Minibinder replacements against a phage virion morphogenesis protein

The chemical problem at this site is to cover nonpolar helical surface and pair with the backbone of an exposed strand, while accommodating the charged side chains around both. The target is a phage virion morphogenesis protein, possibly a single domain of it, and the binder has 64 residues. All structures and binding effects here are inferred by computation rather than observed.

Target sequence: MGIAVEVYGAEKLAQMRMAIEKLSDSSLQQELLESIGAVVESQTRRRITDEKTSPAGERWEEWSPGYRKTRNGNQGLLQGNGDLLDSIQYVVERGHVRVGSPLSYSGVHQDGFSGSVQVSAHSRLVHQAFGRALKHPVWQSVGAHNRMMNIPQREFLGLSTANSEELMHVIGDFWSEVLP

Starting binder: MSSLLRQSFYLIWRRRRGDDGGDVLEFRLEAVDEEELEEVLKELEDDDDDGVEVEPLADRIFKR

The two are predicted to dock like this:
Amino acid sequence: MGIAVEVYGAEKLAQMRMAIEKLSDSSLQQELLESIGAVVESQTRRRITDEKTSPAGERWEEWSPGYRKTRNGNQGLLQGNGDLLDSIQYVVERGHVRVGSPLSYSGVHQDGFSGSVQVSAHSRLVHQAFGRALKHPVWQSVGAHNRMMNIPQREFLGLSTANSEELMHVIGDFWSEVLP
Amino acid sequence: MSSLLRQSFYLIWRRRRGDDGGDVLEFRLEAVDEEELEEVLKELEDDDDDGVEVEPLADRIFKR
């Protein structure tokens, strides 16, 4: 009985030492971080293409009726021309992996935005006035003005409970292959 | 020496805004004891109140 207890303790310690040594191996660490990056990238892309929910499980706010009229059937929430989705990537660096978007405006969707944006003076081509189409379009001068912008929060970065479980399963599978 | 039997594995992640203006989740793997983990987390506190998530990995590694 005492011999079995000692063997169990020594075996567990040896397993922990081997795991620590493997984690410190830069090649294996790189492989695991690549796997983490790939899984989280896929989860993030699916959130944008399919789920349309925040990591907490809340559905993203729908388009306003006016904005919806400007879209076509191949577009969806956070999928206008596809630039955000196409930008989702992962990069492995010293001891970490980053998953997300390099686009400077991506944080606007993550956090939402409400505020005034100044619009410079410009000209536009007008095709109708007073509810009637013009025989010929005319150029109209538009003075500088402020425009209120409201961009709802549509979190696309983060791990849902299901995302976390999937990721932990992948990590467990990785280690099961490198430990005897 | 006393930490050798108390080390475990952790997955640590947080949201970060990149220097170029992008927005990412950053994941790190740490093999540390609880005291060392606290030190790692204190270092991460210097980043703008971003939440830091920690997931212990030992049960996933040794369940096989």

Each mutant is made from the baseline, the best design so far. Replacements are always in the binder, and the residues named as their contacts belong to the target.

The first mutant combines p.Gln7Tyr, p.Leu25Trp and p.Arg60Glu. Loop residue Gln7 touches target Ile20, while Leu25, in the binder's second strand, pairs its backbone with Val99 and rests against Leu157 and Gly158. Loop residue Arg60 touches Met168 and forms a salt bridge with Glu165. With these replacements, the complex is predicted to form less readily, so the baseline stays. The larger rings find no new partners, and Glu60 loses the salt bridge. Putting an acid near target Glu165 is a plausible cost, though it is not tested alone.

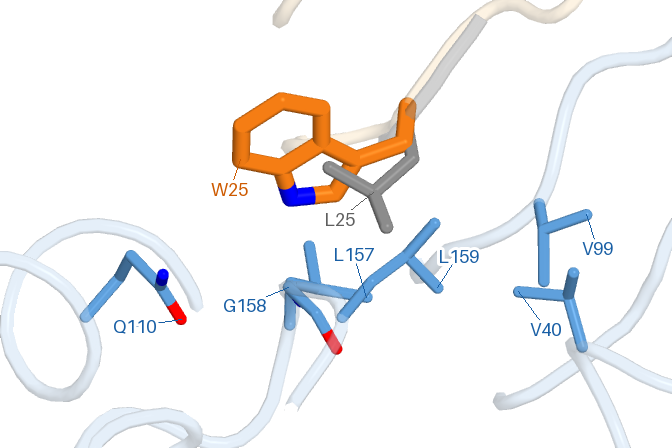
Position 25 in p.Leu25Trp near target Val99, Leu157 and Gly158, with the old side chain gray, the new one orange and target residues blue. Throughout, dashed lines are the polar contacts of just the one model drawn; the discussion ignores those that don't recur across predictions.

Next come p.Phe27Val, p.Ala31Val and p.Glu55Asp. In the second strand, Phe27 pairs with the backbone of target Val97 and sits among Ile36, Val40, Val97, Leu159 and Leu167, while Ala31 grazes Ile20 and Leu23. Glu55, in the third strand, touches Met168. Predicted affinity decreases sharply, and the mutant is dropped. It has no reliable placement on the target, so new contacts cannot be read. Valine may leave much of the phenylalanine's pocket empty.

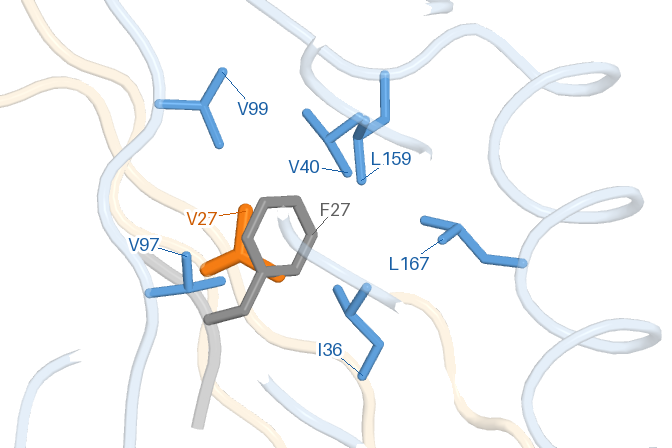
The p.Phe27Val replacement among target Ile36, Val40, Val97 and Leu159.

The next pair is p.Leu4Ala and p.Val24Ser. Loop residue Leu4 only brushes target Leu13 and Arg17, and Val24 lies along Arg98, Val99 and Gly100. Checked in silico, this looks like an upgrade, and both replacements enter the baseline. Ser24 hydrogen-bonds to Arg98, while Ala4 stays peripheral. Binder Phe9 also reaches target Trp175, and binder Glu26 and Arg28 make new contacts with His96. A small hydroxyl may suit the polar face of the target strand, although the gain belongs to the pair.

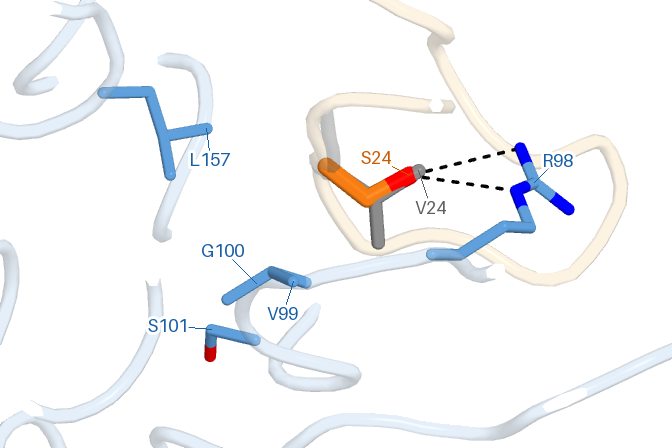
The p.Val24Ser replacement beside target Arg98, Val99 and Gly100.

Another mutant carries p.Met1Val and p.Glu26Gln. Met1 has no lasting contact. Glu26 lies against target His96 and Arg98, hydrogen-bonding to the histidine, with the like charge of Glu93 nearby. Set against the baseline, the mutant's predicted binding is far inferior, and it is discarded. Gln26 keeps both neighbours but loses the hydrogen bond, and the binder shifts, breaking its contacts from Phe9 to Trp175 and from Ile61 to Ala19. Since Val1 also makes no steady contact, the likelier cause is the loss of negative charge beside target Arg98.

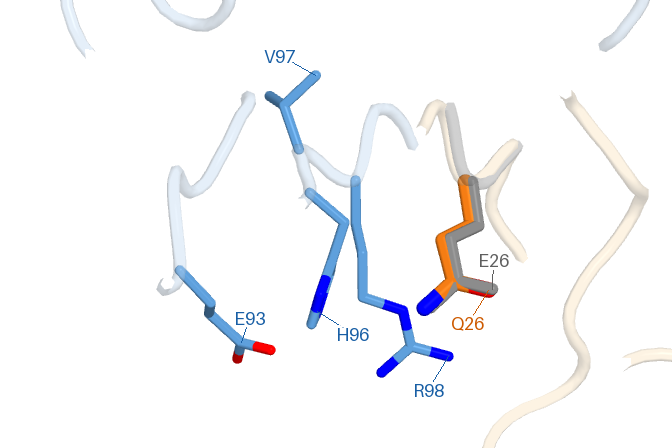
The p.Glu26Gln replacement near target Glu93, His96 and Arg98.

Now p.Ala31Phe accompanies p.Glu55Gln. Ala31 touches target Ile20, and Glu55 touches Met168. The combination seems to help predicted binding and becomes the baseline. Phe31 spreads across Ile20, Leu23 and Ser24, and Gln55 keeps Met168. Nearby contacts rearrange, with binder Ile61 gaining Leu23 as Leu29 gives it up, and the hydrogen bond from Glu26 to His96 disappears. The ring probably covers helical surface that alanine cannot reach, though removing the charge at 55 may contribute.

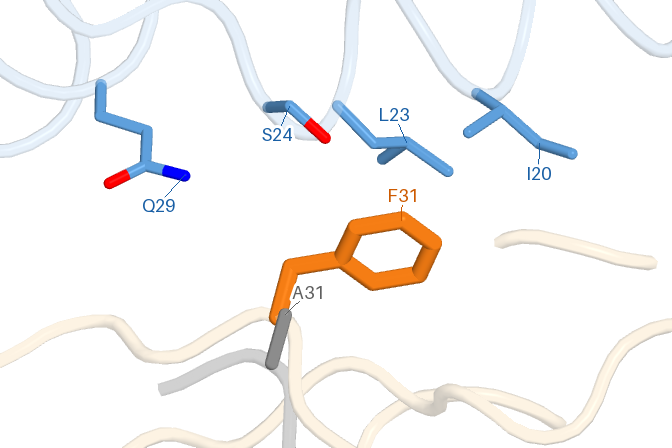
The p.Ala31Phe replacement beside target Ile20, Leu23 and Ser24.

The following mutant joins p.Trp13Leu, p.Phe27Trp and p.Ile61Tyr. Trp13, in the first strand, touches target Leu159, Phe27 occupies its nonpolar pocket, and loop residue Ile61 contacts Leu23 and Trp175. Modelled binding is much weaker than the baseline's, and none is kept. No dependable arrangement of the complex emerges. Tryptophan may crowd the pocket, but the smaller residue at 13 or the bulkier one at 61 could also be responsible.

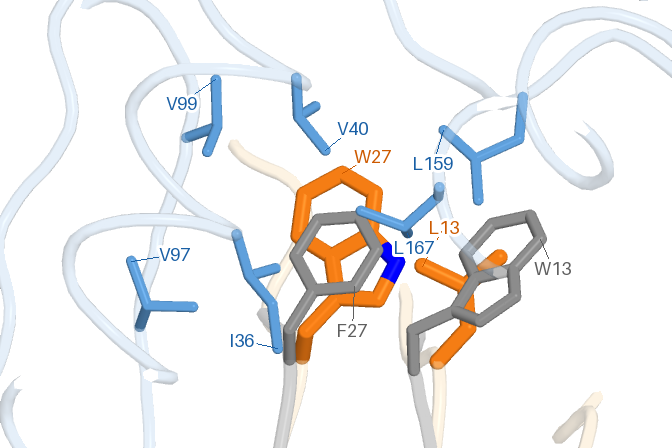
The p.Phe27Trp and p.Trp13Leu replacements with target Ile36, Val40, Val97 and Leu159.

Next are p.Ser24Pro and p.Glu26Trp, both in the second strand. Ser24 now only skims target Arg98, Val99, Gly100 and Leu157, while Glu26 rests against His96 and Arg98. The complex is expected to form far less readily, leaving the baseline unchanged. The binder's position becomes uncertain, so the explanation rests on general chemistry. Proline lacks a backbone NH and can distort a strand, and tryptophan again removes the acid beside target Arg98.

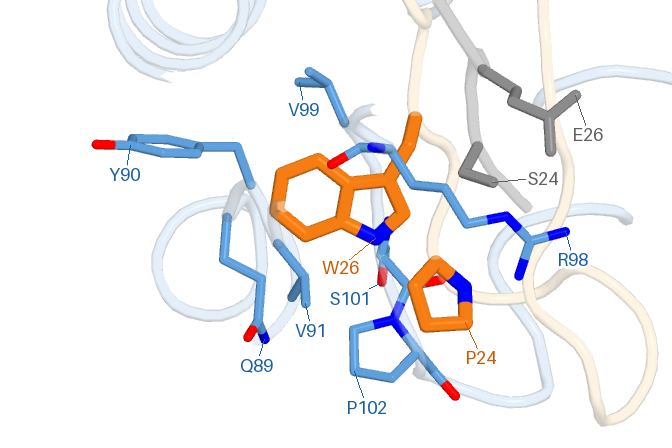
The p.Glu26Trp and p.Ser24Pro replacements, laid onto the earlier design's pose, near target Val91, Arg98 and Ser101.

The next replacements are p.Arg15Ile and p.Ile61His. Arg15, in the first strand, touches target Gln110 and forms a salt bridge with Asp111, while Ile61 meets Leu23 and Trp175. Computed affinity decreases, and the pair is set aside. Ile15 makes only glancing contacts, and His61 lies against Met168 instead. Binder Asp23 loses its backbone bond to Ser101 and sits near the like charge of Asp111. Losing both a charge partner and a nonpolar contact may unsettle the interface.

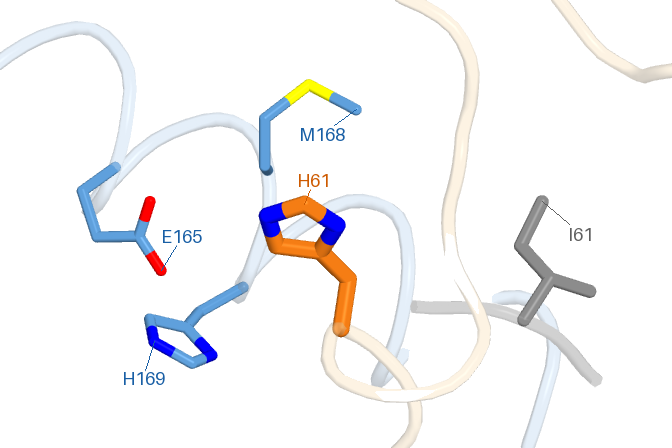
The p.Ile61His replacement near target Glu165, Met168 and His169, with the old binder laid onto the new pose.

Then come p.Ser2Arg and p.Arg28Glu. Loop residue Ser2 brushes target Met16, and Arg28, in the second strand, lies against His96. In silico this looks like a downgrade, so the baseline holds. Arg2 finds no steady partner, Glu28 still touches His96, and binder Glu26 regains its hydrogen bond there. These contacts do not explain the decline.

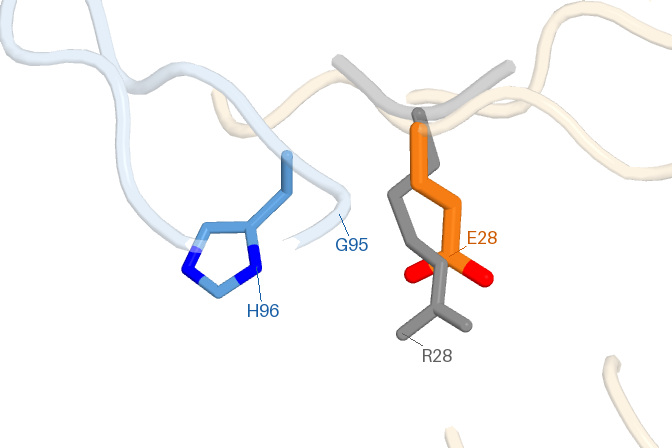
The p.Arg28Glu replacement beside target Gly95 and His96.

A further mutant combines p.Asp23Val, p.Gln55Ile and p.Arg64Gln. Asp23, in the second strand, makes backbone hydrogen bonds with target Ser101 and Ser106 and touches Gly107 and Leu157. Gln55 contacts Met168, and Arg64 has no steady partner. Compared with the baseline, predicted binding is superior, and all three are carried forward. Val23 preserves the earlier contacts and adds side-chain contact with Ser106, Gln110 and Phe156. Ile55 stays on Met168, Gln64 remains free, and binder Arg15 switches its salt bridge from Asp111 to Glu155. Nonpolar side chains at 23 and 55 plausibly bury more comfortably than the polar ones they replace.

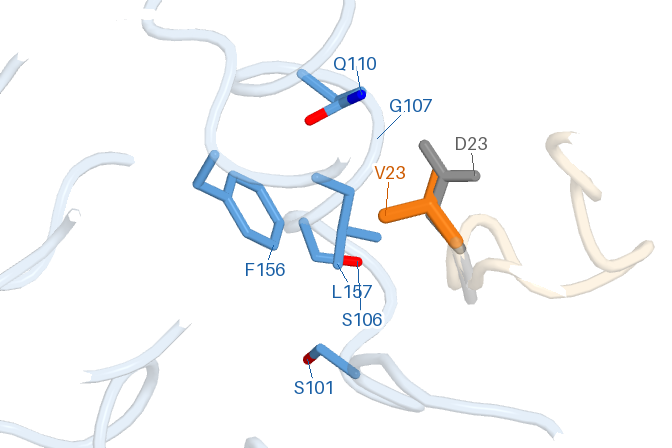
The p.Asp23Val replacement among target Ser106, Gly107, Gln110, Phe156 and Leu157.

Next, p.Leu5Ile is paired with p.Leu11Phe. Loop residue Leu5 touches target Met16, and first-strand Leu11 meets Leu167 and Ile171. The pair seems to hurt modelled binding and is not retained. Ile5 adds Ile20, and Phe11 adds Ile36 and Met168, but binder Phe9 loses Leu32 and binder Leu29 loses Gln29. The larger ring may displace its neighbours, offsetting what it gains.

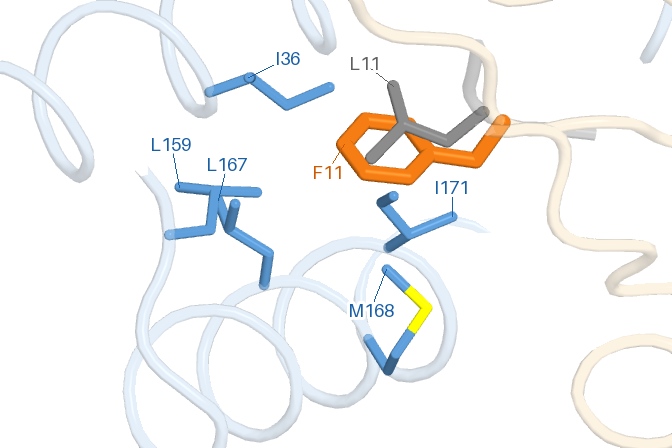
The p.Leu11Phe replacement near target Ile36, Leu167, Met168 and Ile171.

Another mutant carries p.Leu11Met and p.Leu25Arg. Leu11 touches target Leu167 and Ile171, and Leu25 pairs with Val99 while covering Leu157 and Gly158. Predicted binding is far weaker than that of the baseline, which stands. Met11 keeps the same partners. Arg25 loses Gly158 and forms a salt bridge with Glu155, while binder Arg15 returns to Asp111. Binder Gly21 loses a backbone bond to Gly107, and Val23 loses Phe156. Arginine probably suits this nonpolar spot poorly, and its salt bridge merely takes over an existing partner.

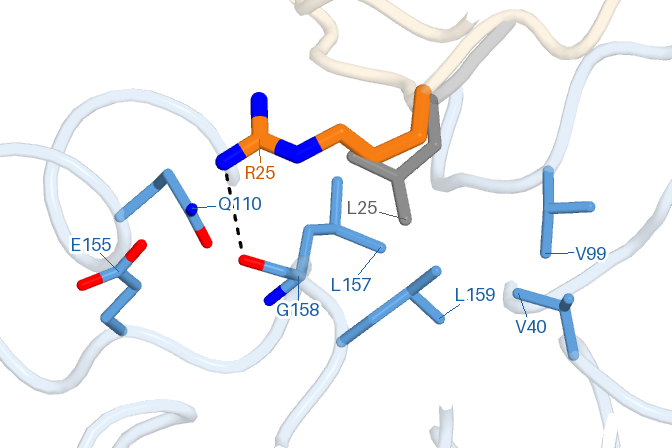
The p.Leu25Arg replacement near target Val99, Glu155, Leu157 and Gly158.

The next pair is p.Val23Lys and p.Phe27Tyr. Val23 fits among target Ser106, Gly107, Gln110, Phe156 and Leu157, and Phe27 contacts Ile36, Val40, Val97 and Leu159. With these changes the complex is predicted to form less readily, and neither is adopted. Lys23 gains a salt bridge with Asp111 but gives up Ser106, Phe156 and Leu157, and binder Gly21 loses its bond to Gly107. Tyr27 keeps the pocket contacts and adds Leu167. Lost nonpolar contact at 23 and a hydroxyl in an oily pocket are both possible costs.

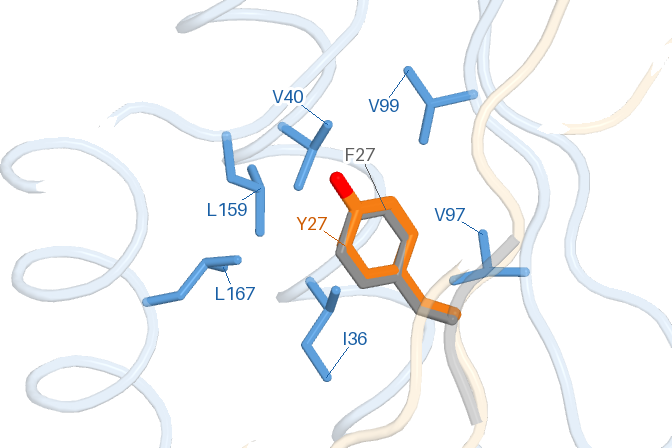
The p.Phe27Tyr replacement among target Ile36, Val40, Val97, Leu159 and Leu167.

Now p.Val23Asp is combined with p.Arg60Pro. Val23 has the contacts just described, and Arg60 touches target Met168 and hydrogen-bonds to His169. Predicted affinity decreases, so the baseline remains. Asp23 retains its backbone bonds but loses side-chain contact with Ser106, Gln110 and Phe156. Pro60 trades the arginine's partners for Leu23, Trp175 and Leu179. The result fits a nonpolar preference at 23, although proline may also reshape the loop.

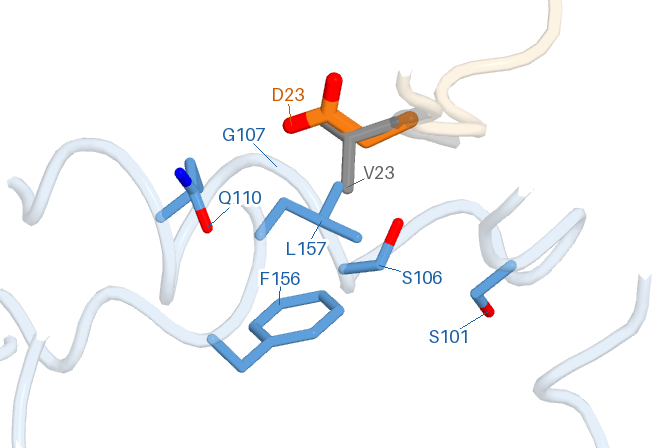
The p.Val23Asp replacement near target Ser101, Ser106, Gln110 and Phe156.

The next mutant pairs p.Phe9Trp with p.Phe27Val. First-strand Phe9 contacts target Leu23, Leu32 and Trp175, and Phe27 fills the pocket beside Val97. The computed comparison points to a downgrade, and the mutant is dropped. Trp9 retains only Leu23. Val27 keeps its backbone bond to Val97, but its side chain reaches only Ile36. Valine therefore permits a modelled complex in this background, yet appears too small for the pocket, and tryptophan seems to fit less well at 9.

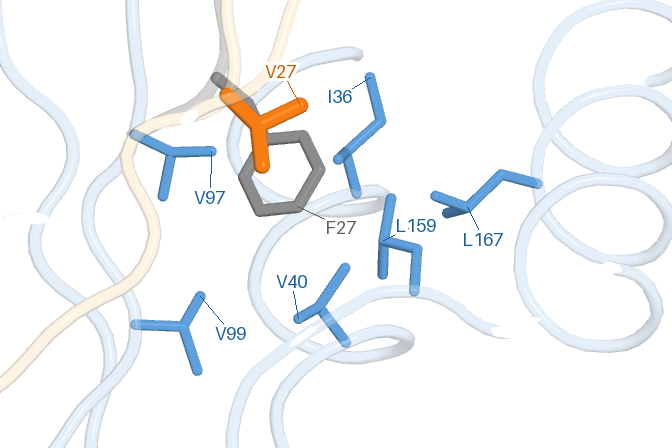
The p.Phe27Val replacement with target Ile36, Val40, Val97 and Leu159.

The best design overall carries p.Leu4Ala, p.Asp23Val, p.Val24Ser, p.Ala31Phe, p.Glu55Ile and p.Arg64Gln. It is predicted to bind far better than the start, and its interface is modelled with confidence.

Final binder: MSSALRQSFYLIWRRRRGDDGGVSLEFRLEFVDEEELEEVLKELEDDDDDGVEVIPLADRIFKQ

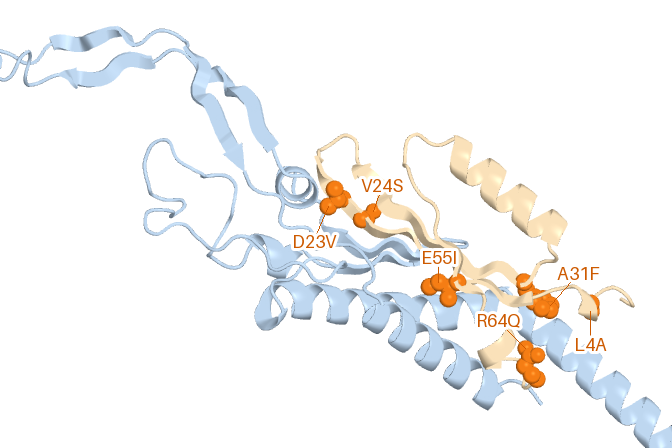
The whole final complex, with the target pale blue, the binder pale orange and side chains that differ from the start as orange spheres.

The predictions favor a binder strand whose positions 23, 25 and 27 pair with target Ser101, Val99 and Val97. Their side chains are best kept nonpolar, with compact valine near Phe156, leucine against Leu157 and phenylalanine in the pocket at Ile36 and Val40. Between them, small polar Ser24 and acidic Glu26 suit the face bearing target Arg98. Binder Phe9, Leu11, Leu29, Phe31, Ile55 and Ile61 cover the target helices, while Arg15 and Arg17 meet target Glu155 and Asp111. Because replacements come in groups, each individual preference is an inference. On that footing, the predictions argue against charge at 23 or 25, proline in the pairing strand, removing the acid at 26, resizing Phe27, and enlarging the side chains at 9, 11 or 25.